# Fitting a nanobody to toxin YoeB

Our target was toxin YoeB from the Microgenomates group: MITLVRSQRFENERKKFVKNSPQRAENLIKSLQRFVGNPRHPGLHIEKLQGSKIWTIRIDLGNRIFFLWINQTTALLIDIGQHDKYRQY

Our starting binder was this 124-residue nanobody: DVQLVESGGGLVQPGGSLRLSCAASGRTSDIFLMGWFRQAPGKEREFIGAIDLDLGLKYYAVSEKGRFTISRDNSKNTLYLQMNSLRPEDTAVYYCAASRQSGRANPEEFYEYWGQGTLVTVSS

A model of the two together, with the target as the first chain:
């Protein structure tokens, strides 16, 4: 079981991401629920960014959750947005 | 300033089901996490599961293997624990707990508010 800590940046970006989009809200929660239950779930498409401690979880074709591992069972959610945000990390 | 009251405990036969309720009152608007723990006689308090009230994310202890389900009333002030396929080993006092902190669902030290517990007895 994975537990989550949510940064202020993640919360701000989450609110923007789901604004006026029930489908994005549903997809985000589905991805997070899968991750909490099984971080090896193949539908998550979890990737570590090259040269970084940042990892991504796929929400949909263009959008990702960005996170750090705090320890073996706790993830810090740091950002959400389109795939090209990886350049900021 | 937050009160939690559990209910629904009692006697049940092995293989039976039981639904526990936890009513929250007082300053509930900034509670982010609610969970269930249990303590059998002579044992440490054990995490069962929790729900993130903001996102609706559910956390379950691995030991429960899908027998227990957490849900909440749309009023958002009542948490439920549905327990199925009960065994004598499930006999314990069941506690509802709440925290204003998000994220860490399983350490009991994250929970600031506790109910007094409800006894569940599964007779063999």
């Amino acid at each position: 079981m994975i537990t989550l800590v949510r940064s202020q940046r993640f919360e701000n970006e989450r609110k923007k991401f789901v604004k006026n989009s029930p489908q994005r809200a549903e997809n985000l929660i589905k991805s997070l629920q899968r991750f909490v239950g099984n971080p090896r779930h193949p539908g998550l498409h979890i990737e570590k960014l090259q040269g970084s401690k940042i990892w991504t979880i796929r929400i949909d074709l263009g959008n990702r959750i960005f996170f750090l591992w705090i320890n073996q069972t706790t993830a810090l959610l740091i950002d959400i947005g389109q795939h090209d945000k990886y350049r900021q990390y | 300033d937050v009160q939690l009251v559990e209910s629904g405990g009692g006697l049940v036969q092995p293989g039976g089901s039981l639904r526990l309720s936890c009513a929250a009152s007082g300053r509930t608007s900034d509670i982010f996490l609610m969970g269930w723990f249990r303590q059998a006689p002579g044992k440490e308090r054990e995490f069962i599961g929790a729900i993130d009230l903001d996102l609706g994310l559910k956390y379950y202890a691995v030991s429960e293997k899908g027998r227990f389900t957490i849900s909440r009333d749309n009023s958002k002030n009542t948490l439920y624990l549905q327990m199925n396929s009960l065994r004598p080993e499930d006999t314990a006092v069941y506690y509802c707990a709440a925290s204003r902190q998000s994220g860490r669902a399983n350490p009991e030290e994250f929970y600031e508010y506790w109910g007094q517990g409800t006894l569940v007895t599964v007779s063999s």

The site on the target took in its N-terminal residues, Met1 to Arg6, the strand residue Thr74, and a helical surface including Arg14, Leu28, Ile29, Leu32, Gln33 and Val36. Numbering is sequential along each chain, with no antibody scheme applied.

Every structure and outcome here was predicted, not measured. Each trial was compared with the parent, the best design up to that point. The starting nanobody had no reliable pose on the target.

## Trial 1

Phenylalanine in place of Ser29 in CDR1, with leucine in place of Gly103 and proline in place of Arg104 in CDR3, was predicted to hinder binding. Neither design docked convincingly, so contacts offered no explanation. The edits were dropped.

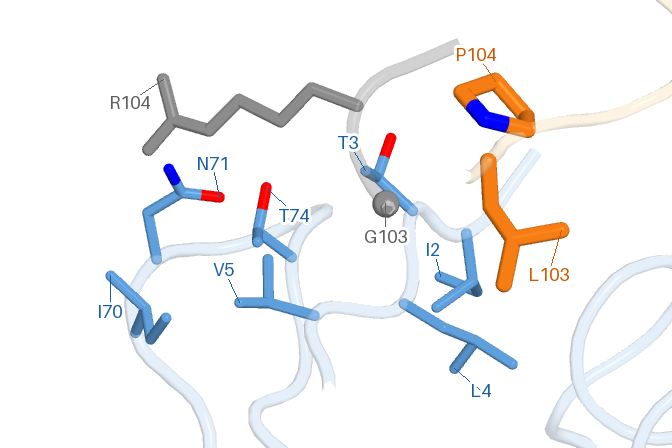
Leucine in place of Gly103 and proline in place of Arg104, near target Ile2 to Val5 and Thr74, with old side chains gray, new ones orange and target residues blue. Throughout, dashed lines are the polar contacts of just the one model drawn; a bond that most other predictions lack is treated as absent in the text.

## Trial 2

With only leucine in place of Gly103, predicted engagement was impaired. Again there was no dependable pose to interpret, and the starting design remained the parent.

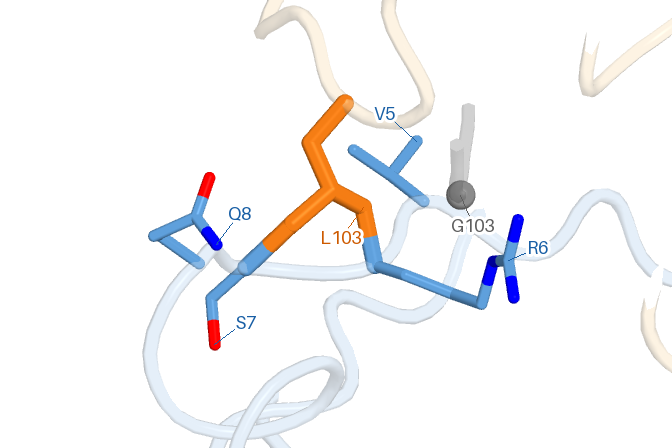
Leucine in place of Gly103 near target Val5 to Gln8, with the old binder laid onto the new pose.

## Trial 3

A variant with isoleucine in place of Leu57, in CDR2, was predicted to associate more readily than the parent. A credible pose emerged, with Ile57 against the target's helical Ile29, Leu32 and Gln33. Isoleucine matches leucine in size but branches nearer the backbone, a shape that may have suited this helix. The edit was kept.

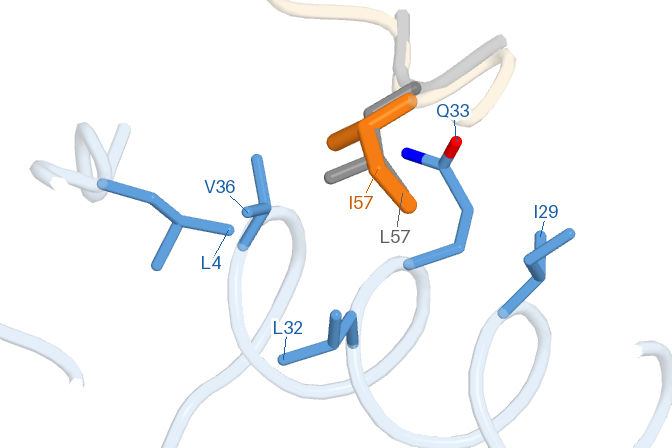
Isoleucine in place of Leu57, near target Ile29, Leu32 and Gln33.

## Trial 4

Tryptophan in place of Asp52, leucine in place of Lys58 and glutamine in place of Asn106 made a weaker predicted binder. In the parent's CDR2, Asp52 formed a salt bridge with target Arg6, and Lys58 a backbone hydrogen bond to target Gln33. In CDR3, Asn106 rested on target Met1. The variant had no clear pose and was dropped. Losing the charge pair was a plausible cause, but the edits were not separated.

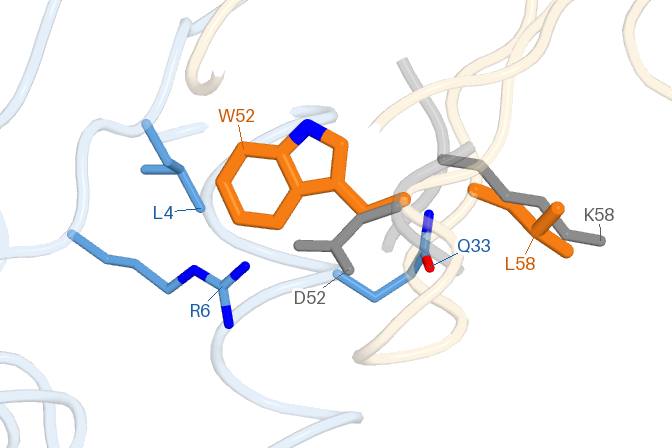
Tryptophan in place of Asp52 and leucine in place of Lys58, near target Leu4, Arg6 and Gln33.

## Trial 5

Methionine in place of Tyr59, in CDR2, greatly hindered predicted binding. The tyrosine had touched target Met1, Ile2, Thr3, Leu4 and Val36, spanning the N-terminus and the helix. With methionine, the pose became uncertain. A slender, flexible chain probably could not replace that broad ring, and tyrosine stayed.

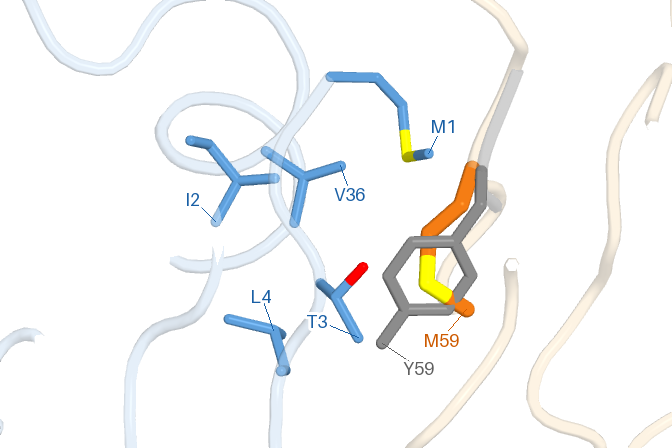
Methionine in place of Tyr59, near target Met1 to Leu4 and Val36.

## Trial 6

When the binder took on methionine in place of Leu55, its modelled engagement was enhanced. This CDR2 leucine had lain against target Arg6 and Arg14, and methionine kept both while reaching target Leu32. Arginine's carbon stem offers nonpolar surface, and in this parent an unbranched chain may have fitted along it better. The edit was carried forward.

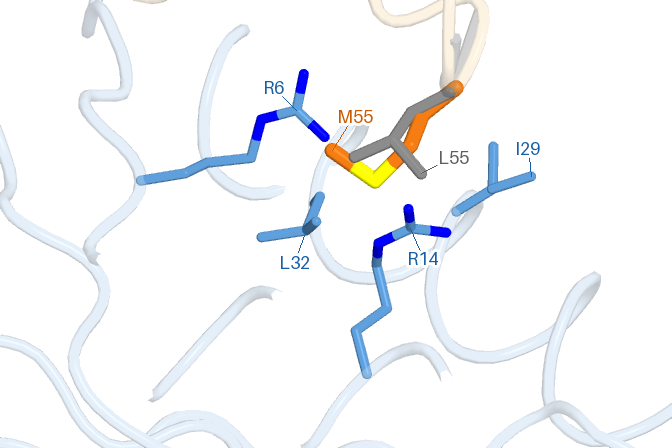
Methionine in place of Leu55, near target Arg6, Arg14 and Leu32.

## Trial 7

The variant with proline in place of Arg104 was expected to associate more readily, and became the parent. Arginine had leaned on target Thr74, whereas proline only grazed target Thr3 and Val5. Such light contact hardly explained the gain, though proline may have stiffened CDR3 in a useful shape.

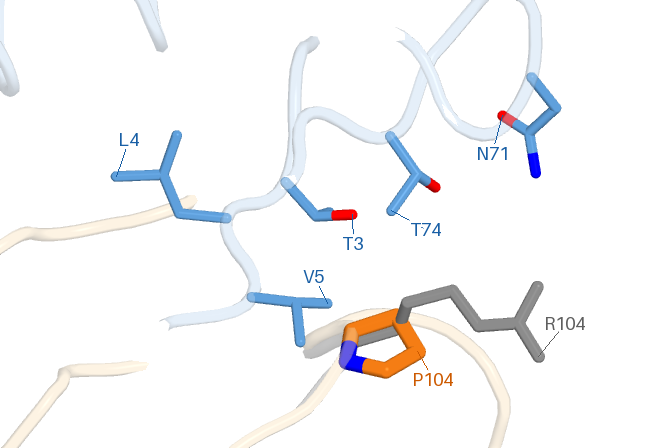
Proline in place of Arg104, near target Thr3, Val5 and Thr74.

## Trial 8

Leucine in place of Met55, with threonine in place of Pro104, gave a far weaker predicted binder. The parent had touched target Arg6, Arg14 and Leu32 through methionine and brushed the target's strand through proline, but the variant could not be placed reliably. Since Leu55 had supported a pose earlier, suspicion fell on threonine or the combination. Neither edit was kept.

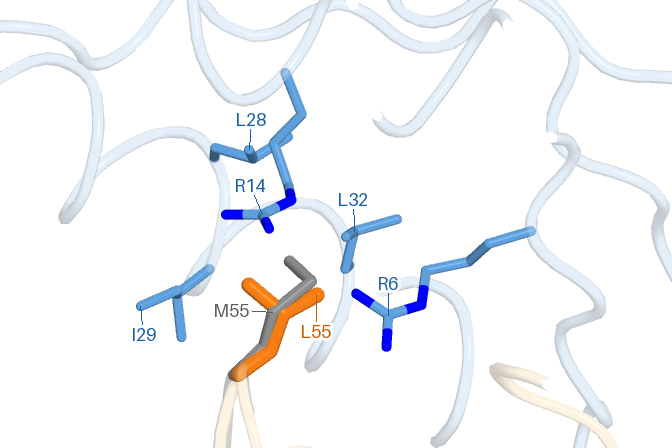
Leucine in place of Met55, near target Arg6, Arg14 and Leu32.

## Trial 9

Valine in place of Leu53 and leucine in place of Lys58, both in CDR2, together helped predicted binding and were kept. Position 53 made no lasting target contact either way. Position 58 retained its backbone hydrogen bond to target Gln33, a kind of bond that needs no particular side chain. Binder Asp54 actually lost a salt bridge with target Arg6, so the contacts left the gain unexplained.

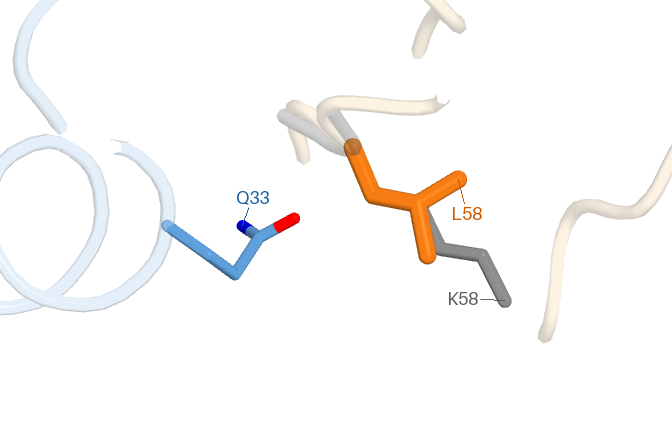
Leucine in place of Lys58, near target Gln33.

## Trial 10

With asparagine in place of Met55 and glutamine in place of Gly103, computed engagement was severely impaired. The pose changed, and neither new residue held any consistent contact. Gone were methionine's packing on target Arg6, Arg14 and Leu32 and glycine's faint touch on target Leu4 and Val5. Short, polar asparagine perhaps suited that surface poorly, although glutamine could have contributed. The parent stood.

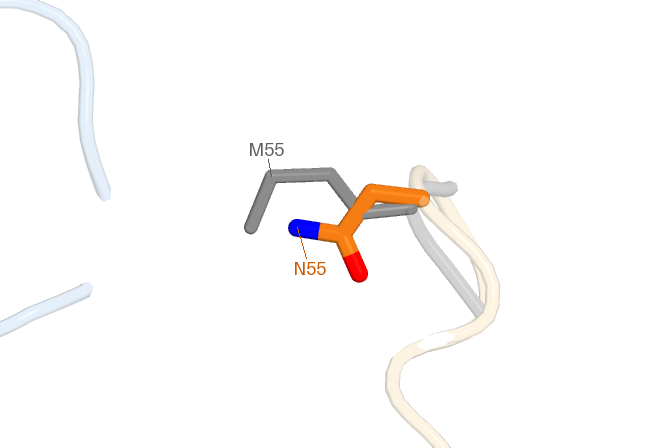
Asparagine in place of Met55, with the old binder laid onto the new pose and no target residue near enough to draw.

## Trial 11

A variant with valine in place of Ala105, in CDR3, was predicted to associate far less readily. Both residues met target Thr3, but with valine, binder Asn106 lost its contact with target Met1. The position may have had little room for anything beyond a methyl group. Alanine stayed.

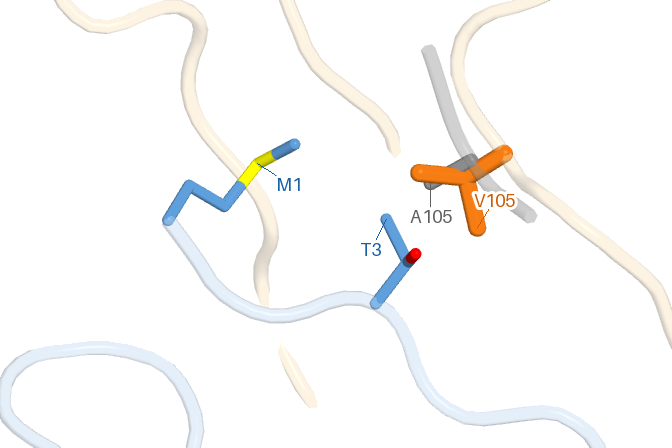
Valine in place of Ala105, near target Met1 and Thr3.

## Trial 12

Arginine in place of Gly103, isoleucine in place of Pro107 and histidine in place of Phe110 made a stronger predicted binder. Arginine, like glycine, just skimmed target Leu4 and Val5, and the other two positions had no stable target contact before or after. Elsewhere, binder Met55 gained target Leu28, and binder Pro104 settled against target Val5. That suggested an indirect effect of reshaping CDR3, with no single edit earning the credit. All three were carried forward.

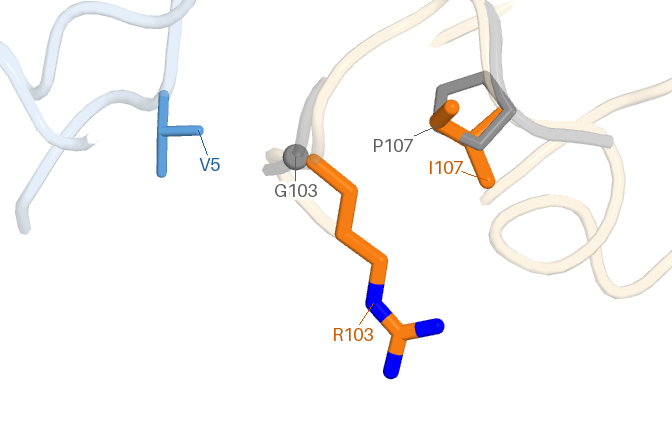
Arginine in place of Gly103 and isoleucine in place of Pro107, with target Val5.

## Trial 13

For this parent, leucine in place of Met55 was roughly neutral for predicted binding. Leucine kept target Arg6 and Arg14 but gave up target Leu28 and Leu32. Methionine stayed, although the worth of its extra reach apparently depended on the rest of the binder. This also pointed toward threonine as the trouble in trial 8, albeit in a different parent.

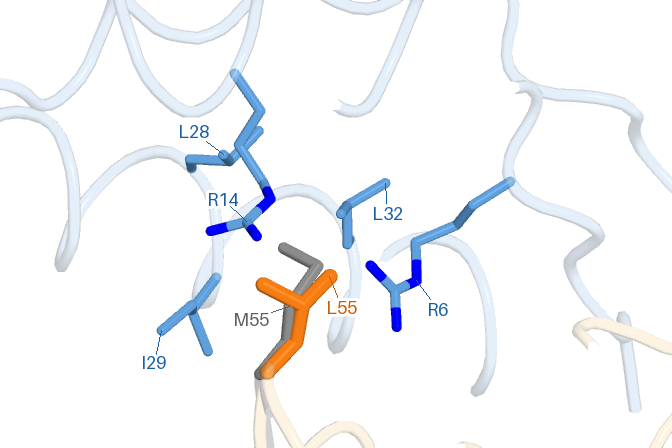
Leucine in place of Met55, near target Arg6, Arg14, Leu28 and Leu32.

## Trial 14

When the binder took on tyrosine in place of Met55, its predicted engagement was impaired. On the target, tyrosine kept Arg6, Arg14 and Leu32, lost Leu28, added Phe10, Glu11 and Ile29, and hydrogen-bonded to Glu11 and Arg14. Accommodating the rigid ring, or stripping water from polar groups, may have cost more than those contacts returned. The edit was dropped.

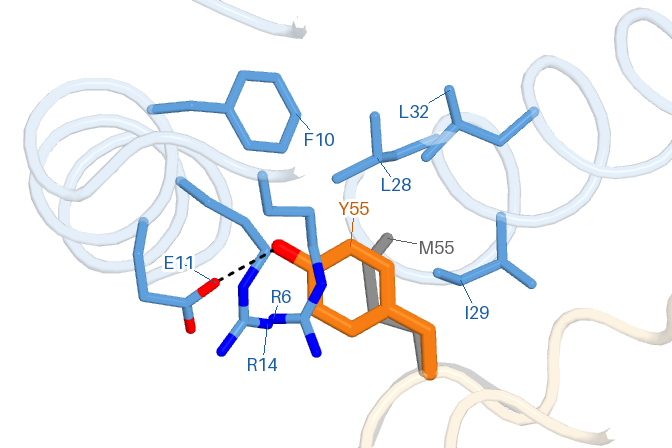
Tyrosine in place of Met55, near target Arg6, Phe10, Glu11, Arg14 and Leu32.

## Trial 15

The variant with serine in place of Ala105 was predicted to associate far less readily. Alanine had lightly touched target Thr3, while serine brushed target Met1. Binder Asp54 regained its salt bridge with target Arg6, and binder Arg103 and Pro104 gained packing on target Val5 and Thr3, respectively. However, binder Phe32 lost target Arg6, binder Tyr59 lost target Leu4, and binder Ser102 lost its hydrogen bond to the target's Arg6 backbone. As with valine, a small enlargement seemed to disturb other contacts, and alanine stayed.

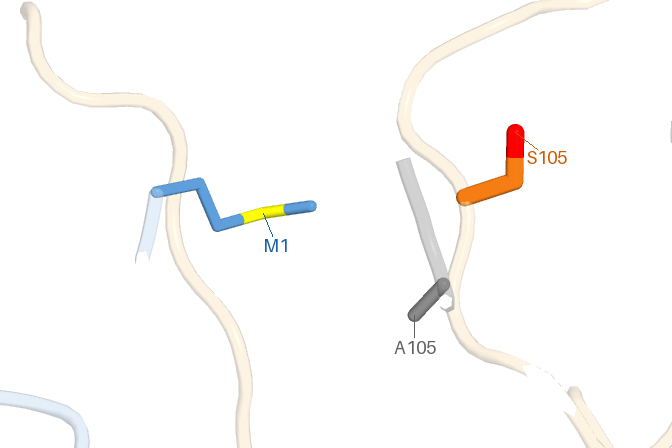
Serine in place of Ala105, near target Met1.

## Trial 16

Glutamine in place of Asp52, tyrosine in place of Ile57 and threonine in place of Ser102 gave a far weaker predicted binder. In the parent, Asp52 and Ser102 had held target Arg6 by its charge and its backbone, while Ile57 sat on the target helix. No trustworthy pose remained. Lost charge or added bulk could have been responsible, and all three edits were dropped.

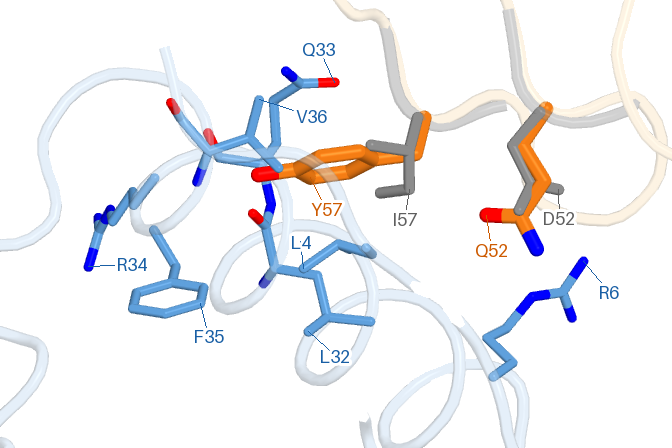
Tyrosine in place of Ile57 and glutamine in place of Asp52, near target Arg6 and Leu32 to Val36, with the variant laid onto the parent's pose.

## What this target asked for

The best design came from trial 12, with a confident interface and far better predicted binding than the start. It carried Val53, Met55, Ile57, Leu58, Arg103, Pro104, Ile107 and His110.

Its sequence was: DVQLVESGGGLVQPGGSLRLSCAASGRTSDIFLMGWFRQAPGKEREFIGAIDVDMGILYYAVSEKGRFTISRDNSKNTLYLQMNSLRPEDTAVYYCAASRQSRPANIEEHYEYWGQGTLVTVSS

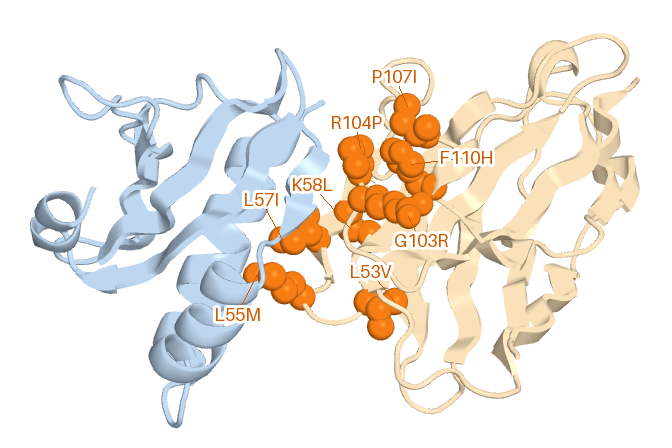
The final complex, with the target pale blue, the binder pale orange and side chains that differ from the start as orange spheres.

So what should we take away? In CDR2, the predictions favored nonpolar packing: methionine or leucine at 55 along target Arg6 and Arg14, isoleucine at 57 on the helix, and tyrosine at 59 between helix and N-terminus. Position 58 supplied a backbone hydrogen bond to target Gln33.

The favored design also surrounded target Arg6 with the binder's acidic Asp52, aromatic Phe32 and hydrogen-bonding Ser102. It placed binder Pro104 on target Val5, kept a small alanine at 105, and met target Met1 with Asn106 and framework Phe47.

The predictions argued against methionine at 59, tyrosine at 55, and valine or serine at 105. Less directly, because other edits came along, they discouraged asparagine at 55, threonine at 104 and removing the charge at 52. They seemed to favor a side chain's fit over the breadth of its contacts.